# Substitutions in a nanobody designed against 4-carboxymuconolactone decarboxylase

The target was 4-carboxymuconolactone decarboxylase from Actinomycetota: MGKFDDLPETRRRGLEKMEQVYGFDMTDGSGDFFRYTADHLFAEIWERPGLTDRDRRLLLIGMLAGQGAADVLGIQVPAAHAAGELDDEALREIVVFLSHYAGWPQGARLNSIVEETIAKARRHRGDAG

The starting binder was a nanobody, numbered sequentially along its chain: EVQLVESGGGVVQPGRSLRLSCAASGFSILSYKMHWVRQAPGKGLEWIGYIMIFDSTKYNPSLKSLVTISRDDSTNTLYLQMNSLRAEDTAIYYCAKTDLMNKHPREPEYFDYWGKGTLVTVSS

A model of the two together, with the target as the first chain:
Amino acid sequence: MGKFDDLPETRRRGLEKMEQVYGFDMTDGSGDFFRYTADHLFAEIWERPGLTDRDRRLLLIGMLAGQGAADVLGIQVPAAHAAGELDDEALREIVVFLSHYAGWPQGARLNSIVEETIAKARRHRGDAG
Amino acid sequence: EVQLVESGGGVVQPGRSLRLSCAASGFSILSYKMHWVRQAPGKGLEWIGYIMIFDSTKYNPSLKSLVTISRDDSTNTLYLQMNSLRAEDTAIYYCAKTDLMNKHPREPEYFDYWGKGTLVTVSS
């Protein structure tokens, strides 16, 4: 059956949403931080009407660029691209825009992440085996 | 420069516990699946498990009750806790990384990089 079918409904929905948002396989976890992340953030907050997943992604990328959180940007940018939320052109526009608000050092880090994401995706399309 | 350096191996008595470390440099362990793999004398590679973002873990079912993988993002260090060690746990233990989106996470030929290993010998 589904890989989360043995879990409580809320946990299953949260983990499925995390997989959708991040674009990689999730496994169940433990502890309060994980519970609030899966059972509330992803099962409830990401499912609220009024904003799309793409809208929430853009908010996160902007916040993370301003914070200088390059390691987390290295997760969010490839995820957005793989999900079809933000294509090559959109990602490059985001770099230009956020460089003017977050500053050019942070923009340079974001640019490196974006260009690596695009290059990896092109190589994978060329190597579709 | 990407580097993974395992440490903490040595000779231990059966039934005891041991914690291995893997110090990573040149990348953030937060951004990858971080694996432990071992190779016993005369045997092939055996995947132990991985950890990734949100401390989400997956383990080899045959080892699940005996091991715990953890990490410390502030020191960029991966850990393997092993309990109730047996002679068959004698092996070289390696850490490795794979892309979060890698579709073959248990297959060592898809690991991006891995360390030189640390030897654990379980002997009375």
């Amino acid at each position: 059956m589904g890989k989360f079918d043995d879990l409580p409904e809320t946990r299953r929905r949260g983990l499925e949403k995390m997989e959708q948002v991040y674009g990689f396989d999730m496994t169940d976890g433990s502890g309060d931080f994980f519970r609030y992340t899966a059972d509330h953030l992803f099962a409830e907050i990401w499912e609220r009407p009024g904003l799309t997943d793409r809208d929430r992604r853009l908010l996160l990328i902007g916040m993370l660029a301003g914070q200088g959180a390059a390691d987390v940007l290295g997760i969010q940018v490839p995820a957005a691209h793989a999900a079809g939320e933000l294509d090559d052109e959109a990602l490059r526009e985001i770099v230009v825009f956020l460089s003017h608000y977050a500053g050019w050092p942070q923009g340079a880090r974001l640019n490196s992440i974006v260009e690596e994401t695009i290059a990896k995706a092109r190589r994978h399309r060329g190597d579709a085996g | 420069e990407v580097q993974l350096v395992e440490s903490g191996g040595g000779v231990v008595q059966p039934g005891r516990s041991l914690r291995l470390s893997c110090a990573a440099s040149g990348f953030s362990i937060l951004s990858y699946k971080m694996h432990w793999v071992r190779q016993a004398p005369g045997k092939g590679l055996e995947w132990i498990g991985y950890i990734m973002i949100f401390d989400s873990t997956k383990y080899n079912p045959s080892l699940k009750s005996l091991v715990t993988i953890s990490r410390d993002d502030s020191t960029n260090t991966l850990y393997l806790q092993m309990n109730s060690l047996r002679a068959e746990d004698t092996a070289i233990y390696y850490c490795a990384k794979t892309d979060l989106m890698n579709k073959h996470p248990r297959e060592p030929e898809y690991f991006d990089y891995w360390g030189k290993g640390t030897l654990v010998t379980v002997s009375s």

All structures and effects on binding were computed rather than measured, and are presumably reasonable estimates.

(1) The predicted effect of substituting L to K at position 100, in CDR3, was negative. The leucine had rested against target F24 and I75, whereas the mutant could not be placed reliably on the target. A charged side chain probably suited this nonpolar patch poorly, and the starting design remained the baseline.

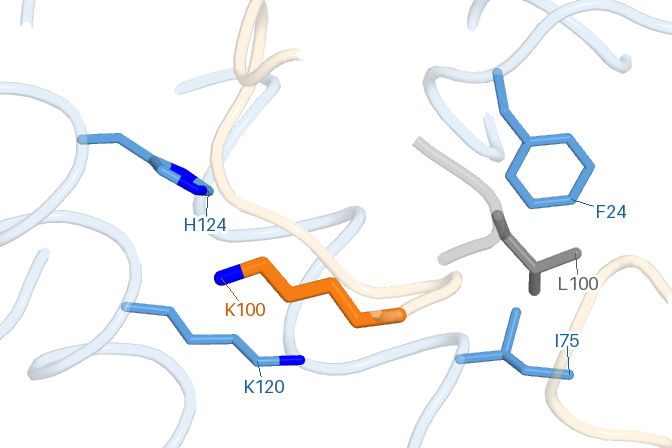
L to K at position 100, overlaid on the baseline pose, with the old side chain gray, the new one orange and target F24, I75, K120 and H124 blue. Throughout, dashed lines are the polar contacts of just the one model drawn; the text follows the consensus of the predictions, so the two can differ.

(2) Once M to W was introduced at position 101, in CDR3, the binder was expected to grip more tightly than the baseline. Methionine had touched target P78 and A82. Tryptophan lay against target G23, F24, I75, P78 and A79 and hydrogen-bonded to the backbone of Y22. Its broad ring apparently bridged the target's loop and helix, and the substitution was carried forward.

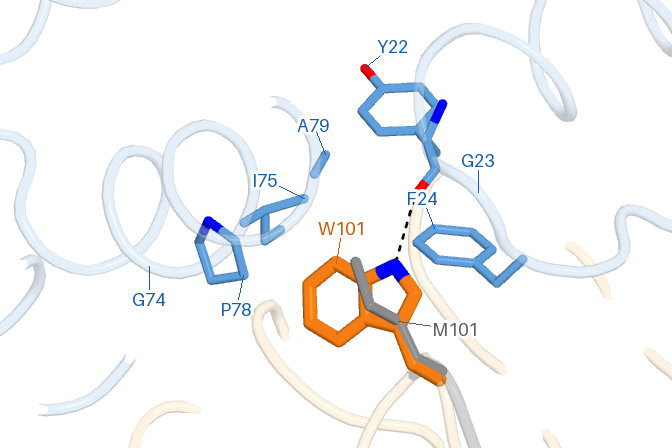
M to W at position 101, with target Y22, G23, F24, I75, P78 and A79.

(3) With S to L at position 56, in CDR2, predicted affinity rose above the baseline. Serine had hydrogen-bonded to the backbone and side chain of target T27, while leucine leaned on target F34. Nonpolar contact with that ring seemed to outweigh the lost bonds, and this mutant became the baseline.

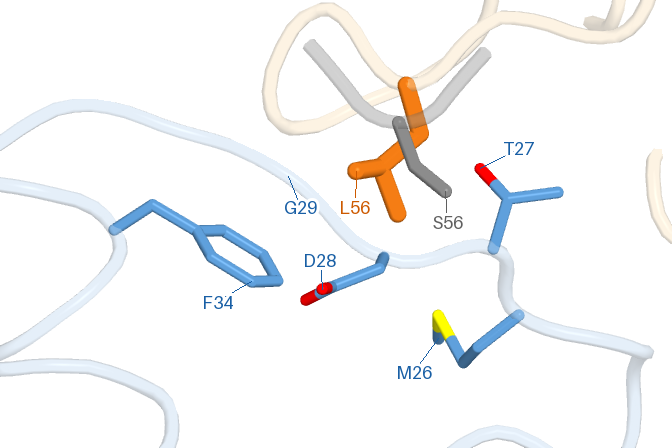
S to L at position 56, with target M26, T27 and F34.

(4) The computed verdict on S to D at position 31, in CDR1, was strongly detrimental. Serine had formed a hydrogen bond to the backbone of target D71, and no dependable binding arrangement emerged for the mutant. Aspartate lacks the hydroxyl donor and would bring negative charge near an acidic residue, either of which could explain the loss.

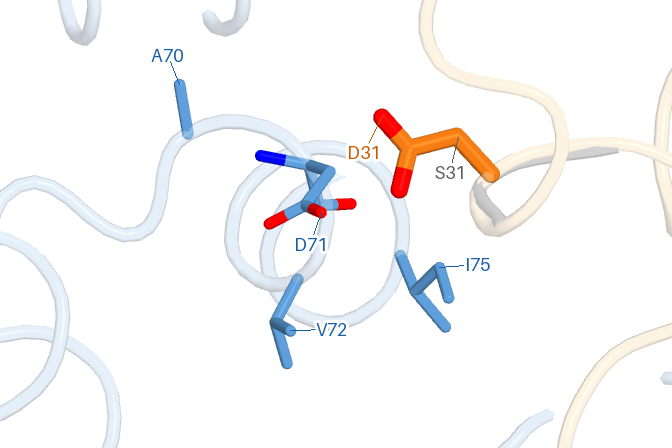
S to D at position 31, overlaid on the baseline pose, with target A70, D71, V72 and I75.

(5) The mutant combining S to P at position 31 with L to S at position 56 was dropped, being predicted to bind far worse. Proline touched target I75 but lacked the bond to target D71, serine exchanged target F34 for its earlier bonds to T27, and the binder shifted. The reversion probably cost something, given the earlier result at position 56, but proline's share was not isolated.

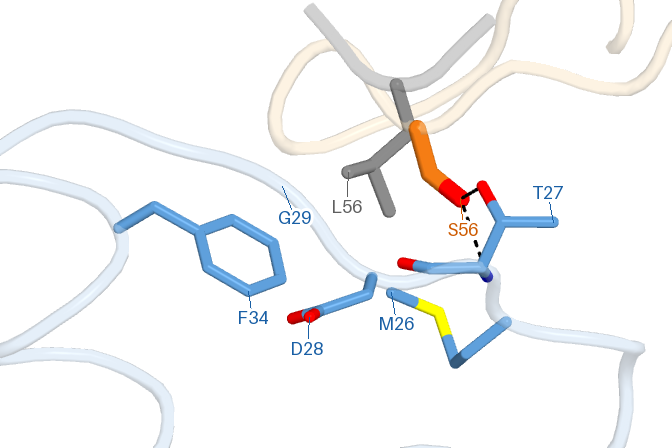
L to S at position 56, with target M26, T27 and F34.

(6) The mutant with L to H at position 100 was expected to bind far less avidly than the baseline. Histidine left target F24 and I75 and only grazed G23. The pose shifted: binder W101 lost its bond to target Y22 and contact with G23, and binder T57 its bond to target T27. Although binder F54 reached target F33, binder K97 and E109 approached like charges on target K120 and D25, respectively. Leucine thus appeared to help hold the wider interface in register.

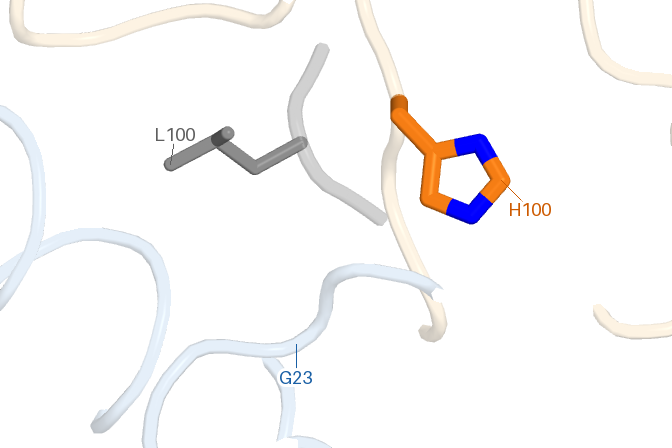
L to H at position 100, with the old binder overlaid on the new pose and target G23 drawn.

(7) Substituting L to F at position 100 had a negative effect on modelled binding. Phenylalanine retained target F24 and I75, and binder F54 gained contact with target M26 and F33. The contacts did not explain the decline, though the rigid ring may have fitted less well than leucine.

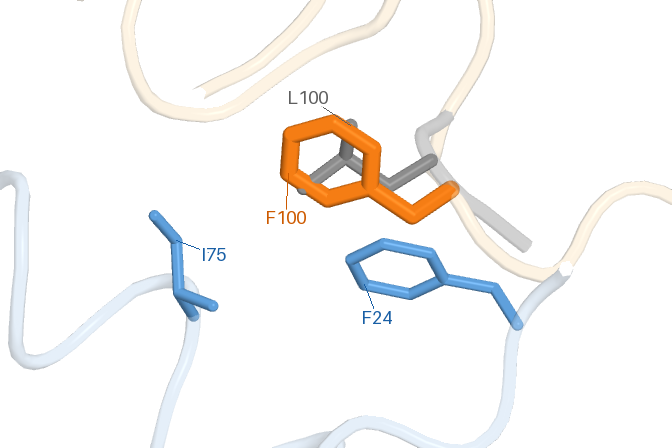
L to F at position 100, with target F24 and I75.

(8) After M to R at position 52, in CDR2, the binder was predicted to hold the target more loosely. Methionine had nestled against target F24 and M26. Arginine instead hydrogen-bonded to the backbone of target D25, and binder T57 lost its bond to target T27. The new polar contact presumably could not repay these losses.

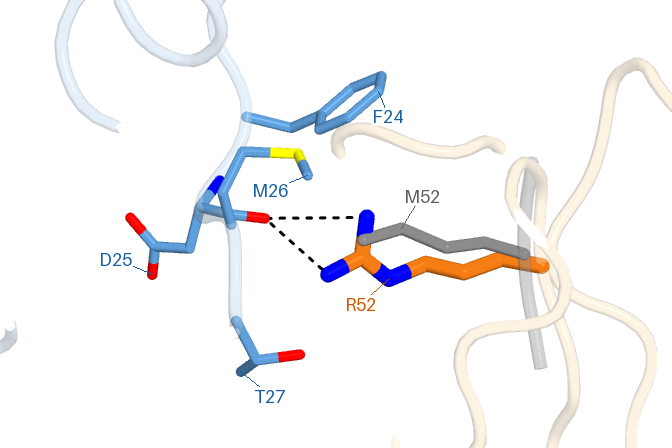
M to R at position 52, with target F24, D25, M26 and T27.

(9) With T to Y at position 57, in CDR2, computed affinity sank below the baseline. The threonine backbone had hydrogen-bonded to target T27, which tyrosine scarcely reached, and contact with target M26 passed from binder M52 to L56. Since the lost bond involved the main chain, the bulkier residue may have acted by nudging the loop.

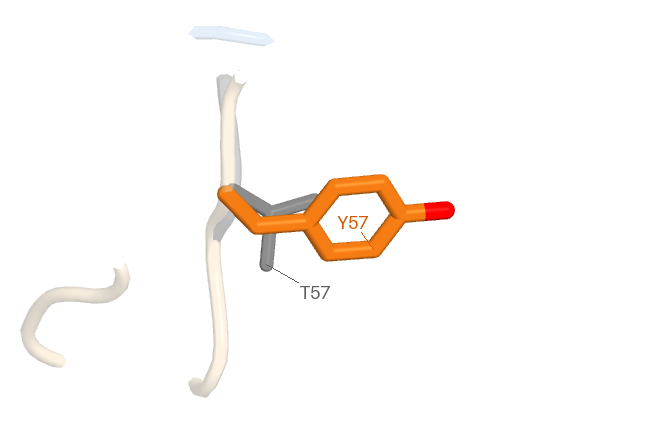
T to Y at position 57, with no target residue near enough to be drawn.

(10) Together, S to R at position 28 and S to D at position 31, both in CDR1, were judged highly detrimental to predicted binding. Binder S28 had only brushed target D71, while S31 had bonded to its backbone, and the mutant's placement was uncertain. Aspartate alone had already caused a large loss, which arginine did not rescue despite its opposite charge.

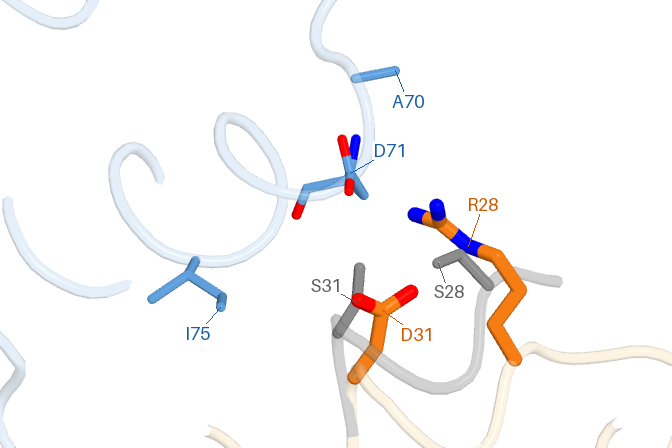
S to R at position 28 and S to D at position 31, with target A70, D71 and I75.

(11) The mutant with L to I at position 56 was set aside for weaker predicted binding. Isoleucine kept the contact with target F34 and added M26 and T27, so the contacts offered no clear reason. Branching nearer the backbone may have made the fit less comfortable.

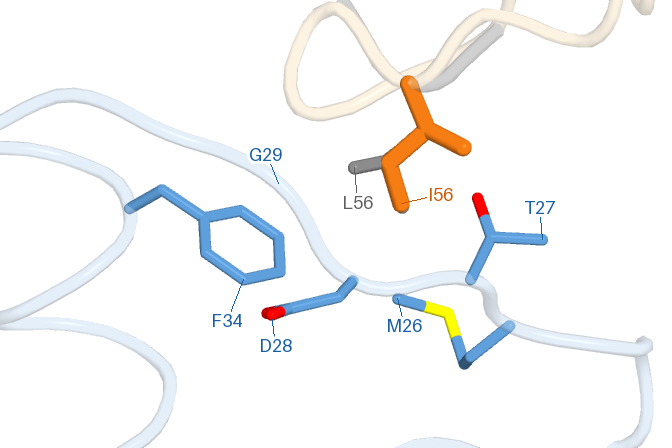
L to I at position 56, with target M26, T27 and F34.

(12) With L to H at position 56, the binder was expected to bind much less avidly than the baseline. Histidine touched target M26, T27 and F34 and hydrogen-bonded to T27 as serine had. However, binder M52 parted from target M26, binder F54 parted from target F34, and binder T57 lost its bond to target T27. The polar ring seemed to gain contacts at its neighbours' expense.

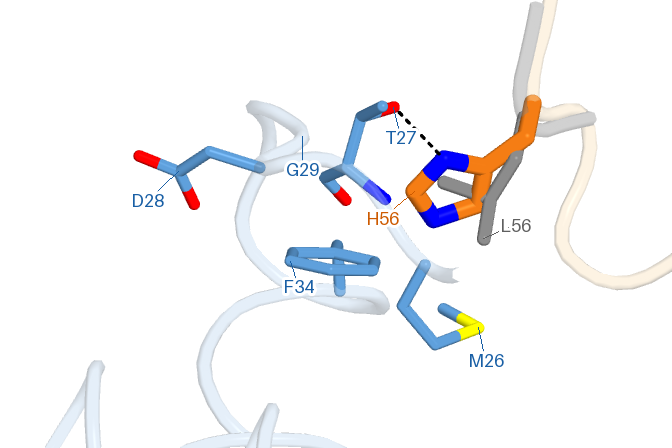
L to H at position 56, with target M26, T27 and F34.

(13) The computed effect of W to V at position 101 was strongly negative. Valine merely skimmed target Y22, G23 and F24, losing the hydrogen bond and the reach to I75, P78 and A79. Contact with target M26 moved from binder M52 to L56, and a salt bridge gained between binder D99 and target K120 did not compensate. Valine was probably too short to span the site.

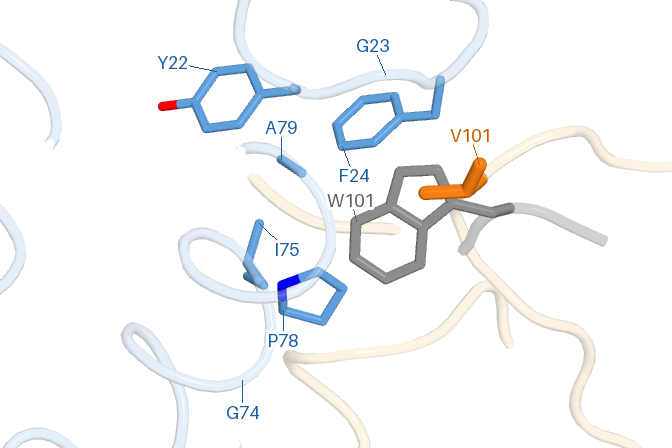
W to V at position 101, with target Y22, G23, F24, I75, P78 and A79.

(14) Once M to I at position 52 and E to K at position 109 were made, the binder was predicted to grip more tightly than the baseline. Isoleucine stayed against target F24, while binder L56 took over the contact with target M26. Position 109, in CDR3, had no persistent target contact before or after. Better nonpolar fit or a more favorable charge near the acidic target loop might have helped, but neither substitution was tested alone. Both were carried forward.

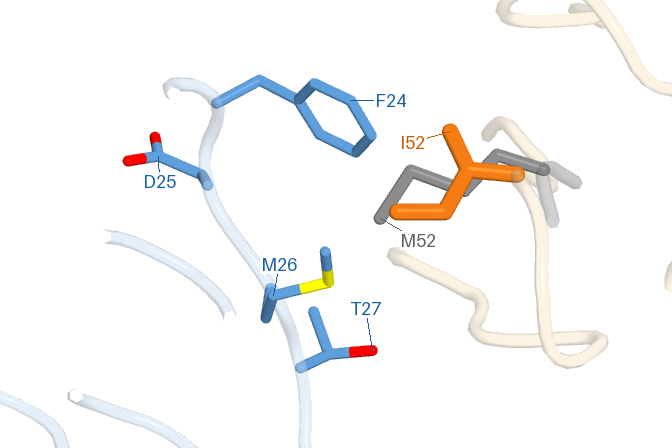
M to I at position 52, with target F24, D25, M26 and T27.

(15) With L to K at position 56, predicted affinity fell far below the new baseline. Leucine had by now covered target M26, T27 and F34. Lysine kept only target F34, with which binder F54 lost contact. A charge was probably poorly tolerated in this largely nonpolar cluster.

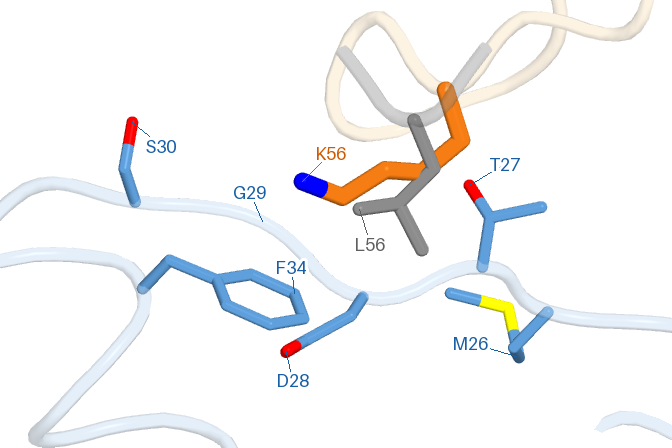
L to K at position 56, with target M26, T27 and F34.

(16) The computed verdict on F to L at position 54, in CDR2, together with L to F at position 100 was severely detrimental. Binder F54 had sat among target M18, Y22, F34 and T37, and binder L100 against target F24 and I75, but the mutant yielded no trustworthy pose. Phenylalanine at position 100 had been unfavorable alone. Removing the ring at position 54 plausibly added to the harm, although this was not isolated.

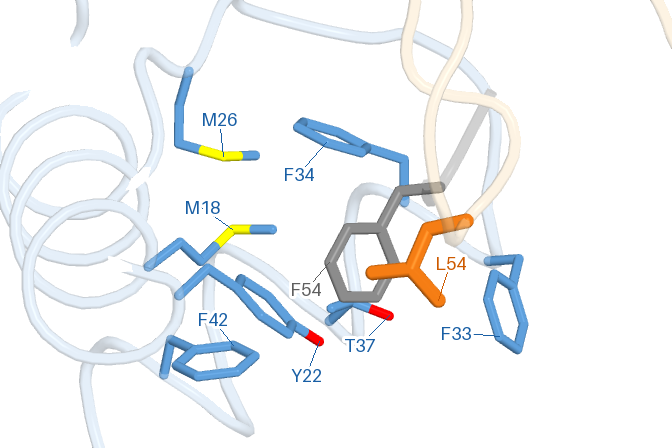
F to L at position 54, with target M18, Y22, F34 and T37.

(17) The mutant with L to I at position 100 was discarded, as it was modelled to bind worse than the baseline. Isoleucine retained target F24 but lost I75. Because these side chains are isomers, the difference pointed to shape more than size or hydrophobicity.

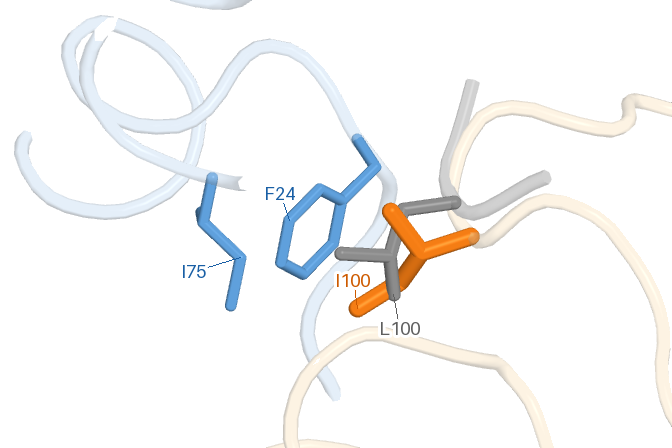
L to I at position 100, with target F24 and I75.

The best design overall was mutant 14, which carried I52, L56, W101 and K109 and was predicted to bind far better than the start, with a confidently modelled interface. Its sequence was: EVQLVESGGGVVQPGRSLRLSCAASGFSILSYKMHWVRQAPGKGLEWIGYIIIFDLTKYNPSLKSLVTISRDDSTNTLYLQMNSLRAEDTAIYYCAKTDLWNKHPREPKYFDYWGKGTLVTVSS

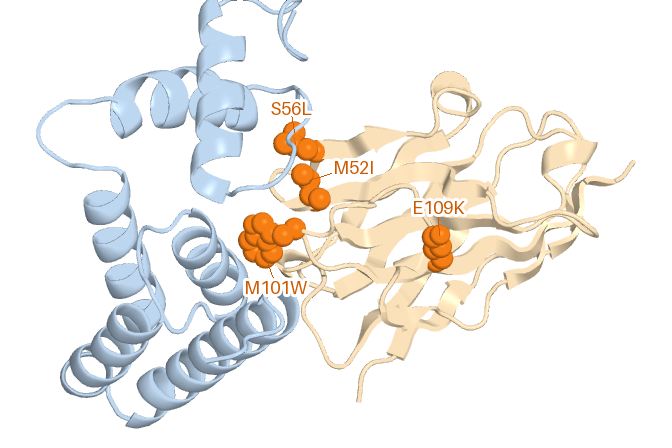
The whole final complex, with the target pale blue, the binder pale orange and side chains that differ from the start as orange spheres.

The predictions favored a binder that covered the target's nonpolar surface around F24, F34 and I75 with closely fitting side chains. In CDR3, they preferred tryptophan at position 101, spanning from the target's Y22 backbone to P78 and A79, and leucine at position 100, touching both target F24 and I75. In CDR2, they preferred leucine at position 56, against target M26, T27 and F34, and a nonpolar residue at position 52, beside target F24. Binder I53 and the aromatic F54 completed this surface, though neither was varied alone. The favored design also retained hydrogen bonds from binder S31 to the target's D71 backbone and from the binder's T57 backbone to target T27, along with the salt bridge from binder D99 to target K120.

The predictions disfavored aspartate at binder position 31, positive charge at 52, 56 or 100, histidine at 56 or 100, tyrosine at 57 and a small side chain at 101. Even isoleucine fell short of leucine at 56 and 100, suggesting that this target rewarded precise shape more than added contacts or hydrophobicity alone.